# Interface mutations in a nanobody designed against an Eikenella barstar domain

The starting design was a 126-residue nanobody (VHH) modelled against a largely helical face of a barstar (barnase inhibitor) domain-containing protein from Eikenella.

Target: MSRFIRQTLIRPDTLAISVDLSRIKTPHSLMQRMQEAFELPAYFSGGLDSLNDCMRDLGWLPQREIHIAFCGLADLKQRRPKLFADIADCLELYRNYWHGNPQEHKIVRISIAD

Starting binder: EVQLVESGGGVVQPGGSLRLSCAASGFTFSDYGMHWVRQAPGKGPEWVSSIARSGINTLYADSVKGRFTISRDNSKNTLYLQMNSLRPEDTALYYCARTKGGLFGPYPGPDGFDYSSQGTLVTVSS

Here is the predicted structure of the unmutated complex.
Amino acid sequence: MSRFIRQTLIRPDTLAISVDLSRIKTPHSLMQRMQEAFELPAYFSGGLDSLNDCMRDLGWLPQREIHIAFCGLADLKQRRPKLFADIADCLELYRNYWHGNPQEHKIVRISIAD
Amino acid sequence: EVQLVESGGGVVQPGGSLRLSCAASGFTFSDYGMHWVRQAPGKGPEWVSSIARSGINTLYADSVKGRFTISRDNSKNTLYLQMNSLRPEDTALYYCARTKGGLFGPYPGPDGFDYSSQGTLVTVSS
């Protein structure tokens, strides 16, 4: 697993995933880091629509509770503002989705830091 | 003063189409994600769709995916919902809502919206 990604099983039913988005230069590299961080399944095509479907699902991760922390966005904002805007939109949509659609069997919390 | 004013509701037969609009004023529309929410008679609110600030990235509830299309025109400060292949179970009060809070920081809590419109009634019946 890349040094930009950390997965920690906090409890048997709680997985923490830390994703550092620094040093990303292209949309392709972003998609590779997302694929590695979340162990995206074989139906992930590497495109935005496929990422959205995967991030609203997370069902291949067996834990009931997933804590996701994104960081490194301040560097991305400074160096690649268009790519930053695209990923920031995605992350906000995913956080709002999980907040607005509470599910009995899957709890996802997303935090975003500079 | 933040205002969200929706229009386009009405009565339509099953299989029909409607287009809802939500006009925004009192804030920089292009800085905010926007949402459609519906509330059927006697039920709680149900999230329908969301759209990012740019209008490019969208999300849909499984119950409407493939039938409804969310869009926005940032030059007109207007949010849209195109509803096709309508069914009786789509009958609800539809309202638009603005994302609460900024991108950075801690989880914003269970209420992700800070402003919403009053709603427009959509009735799908024979």

Numbering is sequential along each chain and follows no antibody scheme. Binder residues 52 to 59 lay across target Asn52, Asp89, Glu92 and Leu93, while binder Leu103 and Phe104 covered a hydrophobic patch around target Phe84 and Ile112. All structures and outcomes were computed, and none was measured experimentally. Each step mutated the current lead, the best binder up to that point, and was compared with it.

## Contacts along the target helices

Step 1 changed arginine 53 to serine and tyrosine 107 to aspartate. The arginine had formed salt bridges with target Asp89 and Glu92, and the tyrosine had rested on target His99. Predicted binding was improved, and both mutations were kept. The new side chains made only marginal contacts, leaving the gain unexplained.

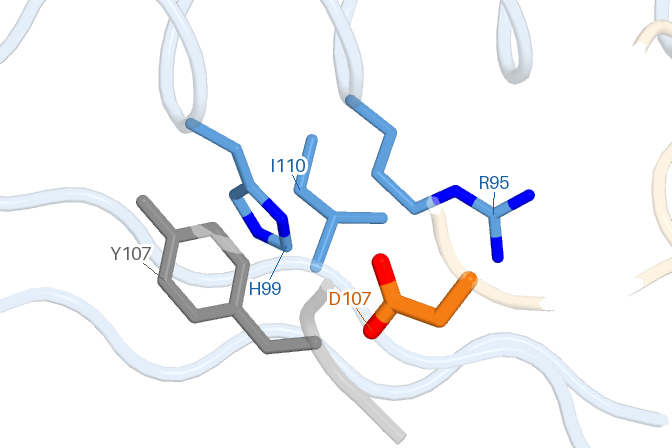
Tyrosine 107 to aspartate is overlaid near target Arg95, His99 and Ile110, with the old side chain gray, the new orange and the target blue. These views use one predicted model apiece and draw its polar contacts as dashes; some don't hold up in repeat predictions, and the text doesn't count them.

Step 2 changed leucine 59, which lay against target Asn52, Arg56 and Leu93, to glutamine. Predicted affinity decreased sharply, and leucine was retained. The variant could not be placed reliably, perhaps because a polar amide suited this partly nonpolar site poorly.

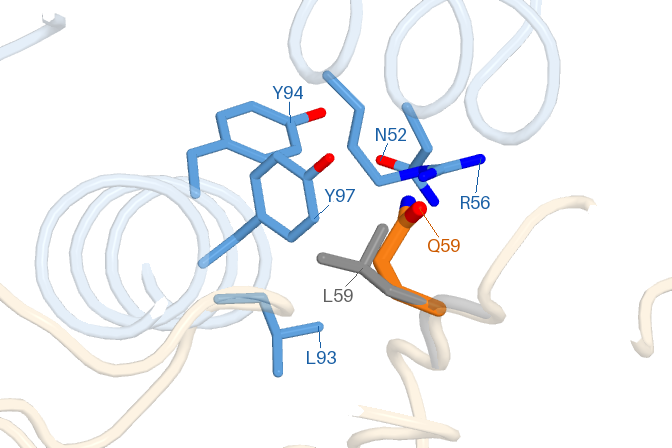
Leucine 59 to glutamine is superimposed on the earlier pose near target Asn52, Arg56 and Leu93.

Step 3 returned serine 53 to arginine and changed threonine 58 to alanine. The serine had grazed target Glu92, and the threonine target Asn52 and Leu93. Predicted binding was much stronger, making this the current lead. Arginine formed a salt bridge with target Glu92, while alanine remained peripheral. Charge pairing plausibly helped, although neither mutation was isolated.

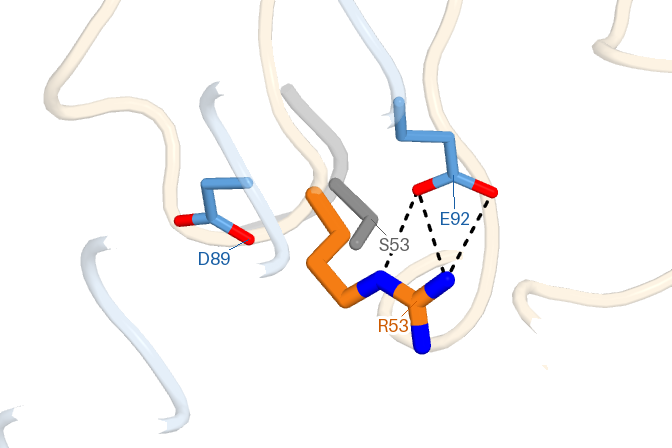
Serine 53 to arginine is shown beside target Asp89 and Glu92.

Step 4 changed glycine 33, which had no stable target contact, to isoleucine. The modelled interface improved greatly, and the mutation was carried forward. Isoleucine settled against target Glu92 and Asn96, probably filling empty space. The backbone of binder Gly102 gained a hydrogen bond to target Glu92, while binder Thr99 lost one to target Asn96.

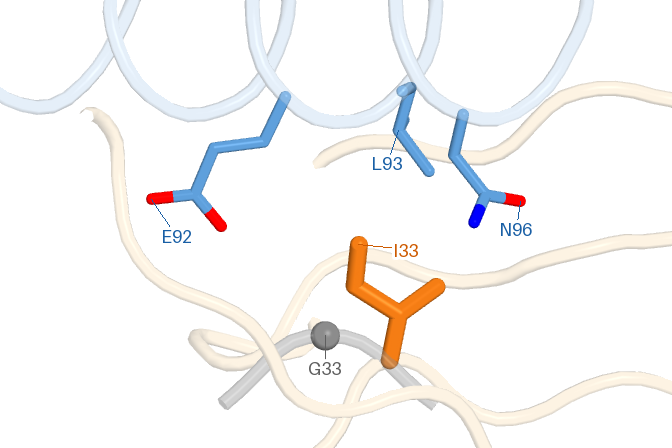
Glycine 33 to isoleucine is shown with target Glu92, Leu93 and Asn96.

## The acidic patch and neighbouring loops

Step 5 changed asparagine 57 to tyrosine and phenylalanine 104 to asparagine. Binder Asn57 had hydrogen-bonded to target Asn52 and touched target Leu48 and Leu93; the phenylalanine had contacted target Ile112. Predicted binding was essentially unchanged, so neither was kept. Tyrosine hydrogen-bonded to target Asp86 while position 104 disengaged, possibly offsetting effects.

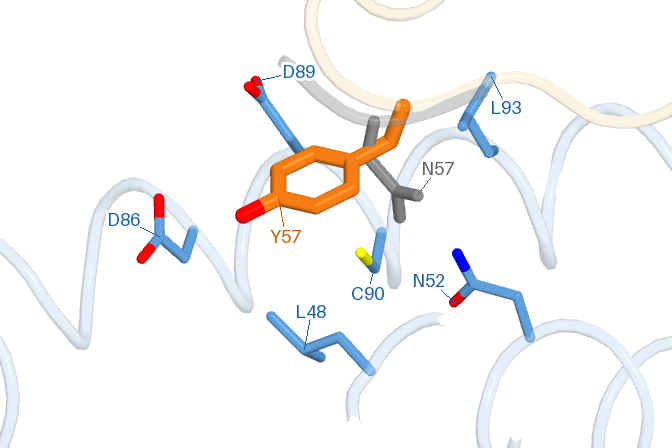
Asparagine 57 to tyrosine is shown among target Leu48, Asn52, Asp86 and Asp89.

Step 6 changed isoleucine 51, at the fringe of target Leu93, to methionine. Predicted affinity held steady, and the current lead stood. Methionine was similarly peripheral, suggesting little direct role for this position.

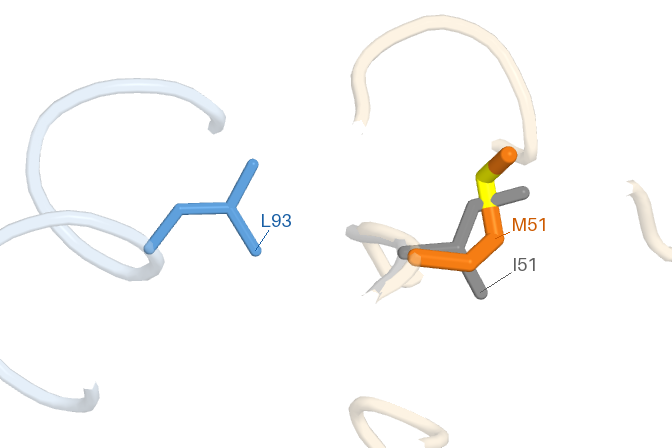
Isoleucine 51 to methionine is shown near target Leu93.

Step 7 changed asparagine 57, still contacting target Leu48, Asn52 and Leu93, to glutamate. The mutation was predicted to weaken binding and was dropped. Glutamate lost the hydrogen bond to target Asn52 and lay against target Leu48, Asp89 and Cys90, where the two carboxylates probably repelled each other.

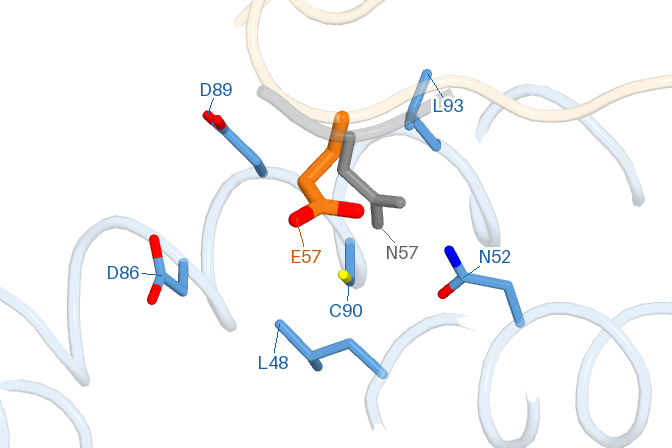
Asparagine 57 to glutamate is shown with target Leu48, Asn52, Asp89 and Cys90.

Step 8 changed isoleucine 33 to alanine and glycine 102 to arginine. The isoleucine had contacted target Glu92 and Asn96, and the glycine backbone had hydrogen-bonded to target Glu92 and Arg95. Predicted binding was greatly reduced, and both were discarded. No dependable pose emerged; lost packing, a crowded loop or both could have been responsible.

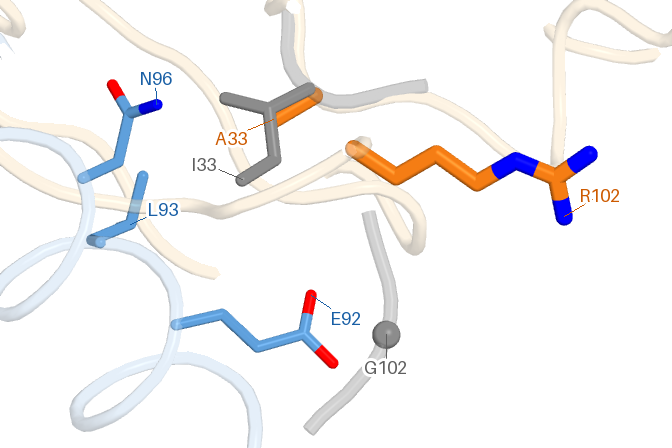
Isoleucine 33 to alanine and glycine 102 to arginine are superimposed on the earlier pose near target Glu92, Leu93 and Asn96.

Step 9 changed asparagine 57, the partner of target Asn52, to serine, and proline 108, which skirted target Arg95, Asn96 and His99, to leucine. Predicted binding was comparable, and the current lead remained. Serine preserved the hydrogen bond, and leucine met target His99 as binder Asp107 left it, apparently an even exchange.

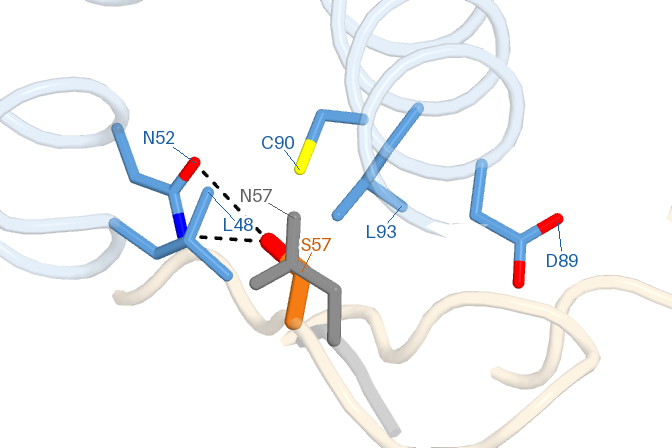
Asparagine 57 to serine is shown beside target Leu48, Asn52 and Leu93.

Step 10 changed serine 50 to glutamate, arginine 53 to tyrosine and aspartate 107 to tyrosine. These had respectively grazed target Leu93, paired with target Glu92 and hydrogen-bonded to target His99. The modelled interface deteriorated severely, and the variant was rejected. Its placement was uncertain, but removing a positive charge facing an acidic helix may have contributed.

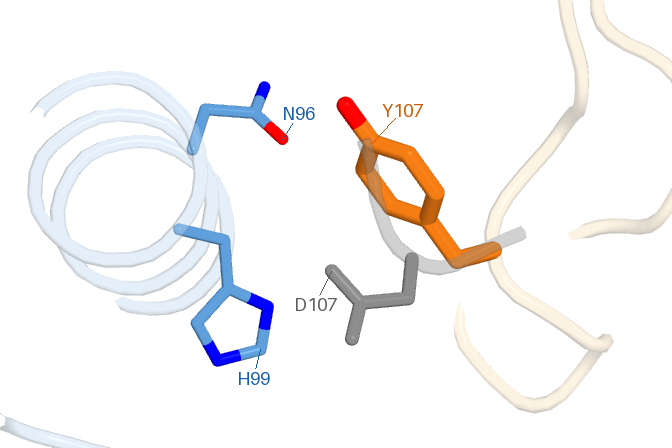
Aspartate 107 to tyrosine is shown with target Asn96 and His99.

Step 11 changed isoleucine 33 to alanine, serine 54 to aspartate and alanine 58 to threonine. The isoleucine had rested on target Glu92 and Asn96, while the serine and the alanine backbone had hydrogen-bonded to target Asp89 and Asn52, respectively. Predicted binding was far weaker, and none was kept. Threonine retained the backbone bond, but position 33 scarcely reached the target and the new aspartate approached target Asp86 and Asp89. Lost packing and charge repulsion were both plausible causes.

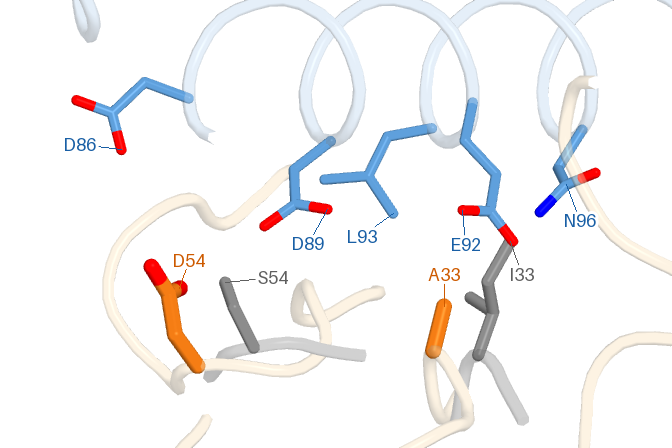
Isoleucine 33 to alanine and serine 54 to aspartate are shown with target Asp86, Asp89, Glu92 and Asn96.

## The hydrophobic patch and interface rim

Step 12 changed asparagine 57 to arginine, leucine 103 to valine and proline 110 to tryptophan. The asparagine had bonded to target Asn52, the leucine had nestled among target Ala88, Leu91, Glu92 and Ile112, and the proline had touched target Pro102. Predicted affinity decreased greatly, and the variant was dropped. Arginine gained a salt bridge to target Asp49, but valine missed target Leu91, tryptophan found no stable partner, and hydrogen bonds to target Asn52, Asp89 and Arg95 were lost. These losses presumably outweighed the gains.

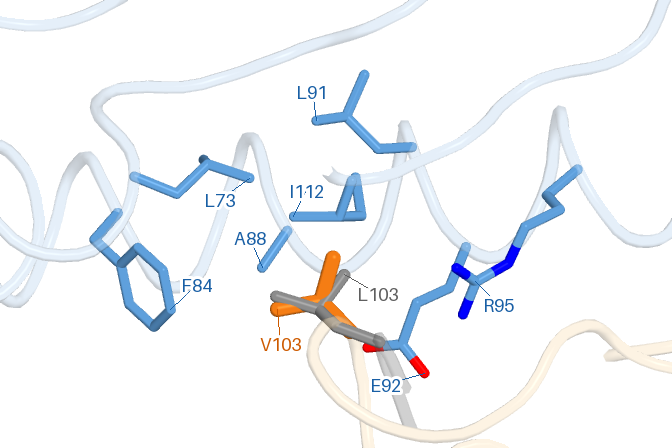
Leucine 103 to valine is shown among target Phe84, Ala88, Leu91 and Ile112.

Step 13 changed histidine 35 to serine and glycine 101 to histidine, residues that had only brushed target Asn96 and Glu92, respectively. Predicted binding was reduced, and the current lead stood. Neither replacement engaged the target steadily, and the contacts offered no clear explanation.

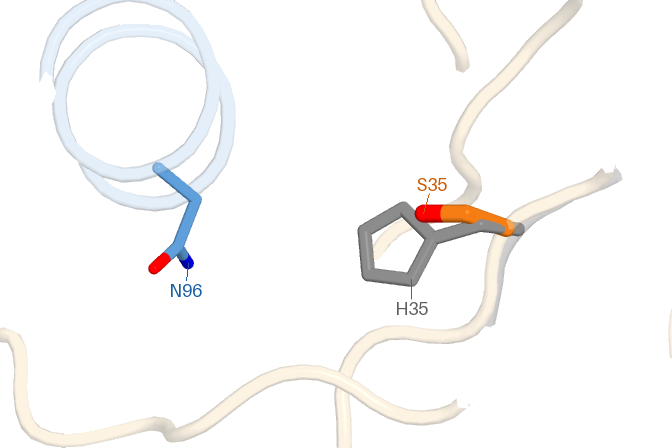
Histidine 35 to serine is shown near target Asn96.

Step 14 changed asparagine 57, bonded to target Asn52, to isoleucine, and proline 110, against target Pro102, to threonine. Predicted affinity stayed about level, and neither was adopted. Isoleucine lay against target Asp89, Cys90 and Leu93, and threonine grazed target His99. New backbone hydrogen bonds from binder Gly105 to target Arg95 and Ile112 may have compensated for the lost contacts.

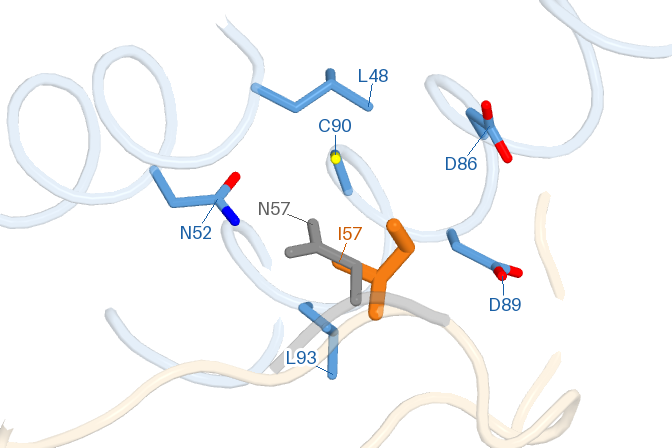
Asparagine 57 to isoleucine is shown with target Asn52, Asp89, Cys90 and Leu93.

Step 15 changed isoleucine 56 to arginine, leucine 59 to isoleucine and glycine 112 to leucine. Binder Ile56 and Gly112 had scarcely reached target Asp89 and Gly100, respectively, whereas binder Leu59 had contacted target Asn52, Arg56, Leu93 and Tyr94. The combination was predicted to strengthen binding and became the current lead. Arginine formed salt bridges with target Asp86 and Asp89, isoleucine exchanged target Tyr94 for Tyr97, and leucine reached target Asn96 and His99. Complementary charge and added packing probably helped, though their contributions could not be separated.

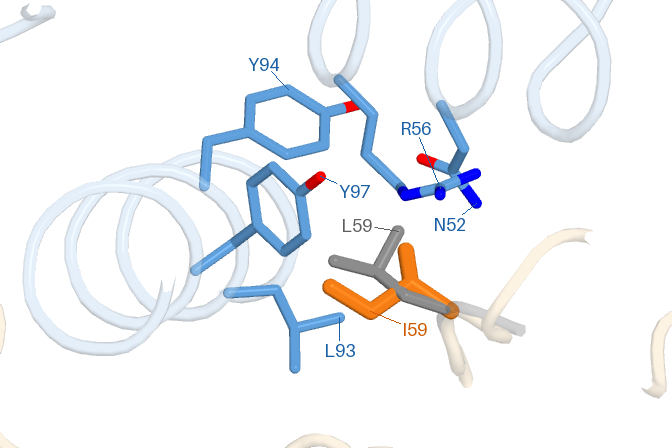
Leucine 59 to isoleucine is shown among target Asn52, Arg56, Leu93, Tyr94 and Tyr97.

Step 16 changed asparagine 57 to histidine, glycine 105 to tryptophan and proline 108 to glutamine. These had respectively bonded to target Asn52, brushed target Arg95 and rested on target His99. Predicted binding was effectively unchanged, and none was retained. Histidine hydrogen-bonded to target Asp86, perhaps balancing the lost bond, while the other replacements made no stable contact.

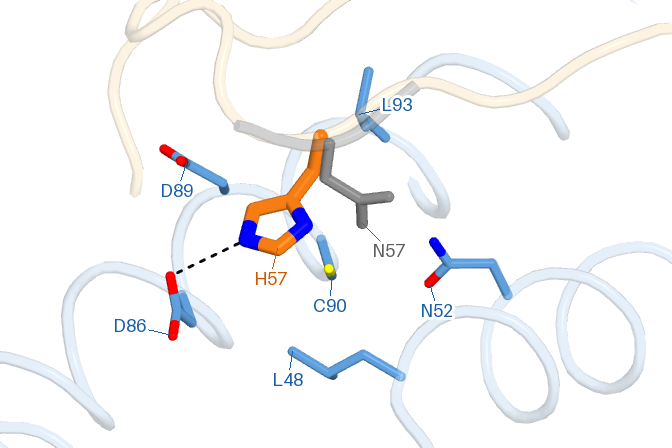
Asparagine 57 to histidine is shown beside target Asn52, Asp86, Asp89 and Cys90.

Step 17 changed isoleucine 33, against target Glu92, to lysine, and proline 110, at the edge of target His99, to serine. The modelled interface deteriorated markedly, and both were discarded. No reliable pose was obtained. Position 33 may have needed nonpolar bulk more than opposite charge, although losing proline could also have loosened its loop.

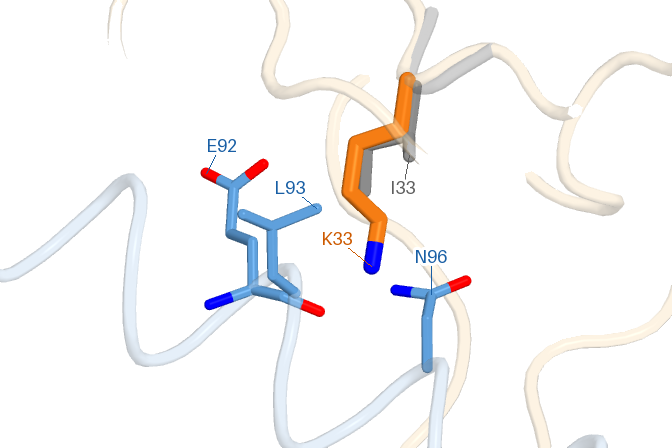
Isoleucine 33 to lysine is superimposed on the earlier pose near target Glu92, Leu93 and Asn96.

## The complete interface

The design from step 15 ranked best, with a confidently modelled interface and much stronger predicted binding than the start. It carried glycine 33 to isoleucine, isoleucine 56 to arginine, threonine 58 to alanine, leucine 59 to isoleucine, tyrosine 107 to aspartate and glycine 112 to leucine.

Final binder: EVQLVESGGGVVQPGGSLRLSCAASGFTFSDYIMHWVRQAPGKGPEWVSSIARSGRNAIYADSVKGRFTISRDNSKNTLYLQMNSLRPEDTALYYCARTKGGLFGPDPGPDLFDYSSQGTLVTVSS

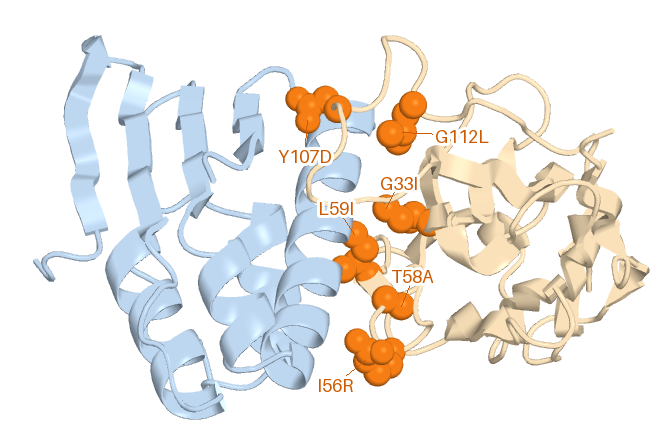
The final complex is shown with the target pale blue, the binder pale orange and side chains differing from the start as orange spheres.

The predictions favored nonpolar packing against the target helices, with isoleucine at binder position 33, the only isolated gain, and leucine or isoleucine at 59. In the best model, binder Leu103 and Phe104 covered target Leu73, Phe84 and Ile112, binder Leu112 met target Asn96 and His99, and binder Gly102 supplied backbone hydrogen bonds. Complementary charge also appeared favorable, though it was tested only in combinations: binder Arg53 and Arg56 paired with the target's acidic Asp86, Asp89 and Glu92, and binder Asp107 with target Arg95.

Binder position 57 accepted varied neutral residues alongside other mutations. The predictions disfavored glutamate there and glutamine at 59. Less directly, they argued against alanine or lysine at 33 and against aspartate at 54, facing the target's acidic patch.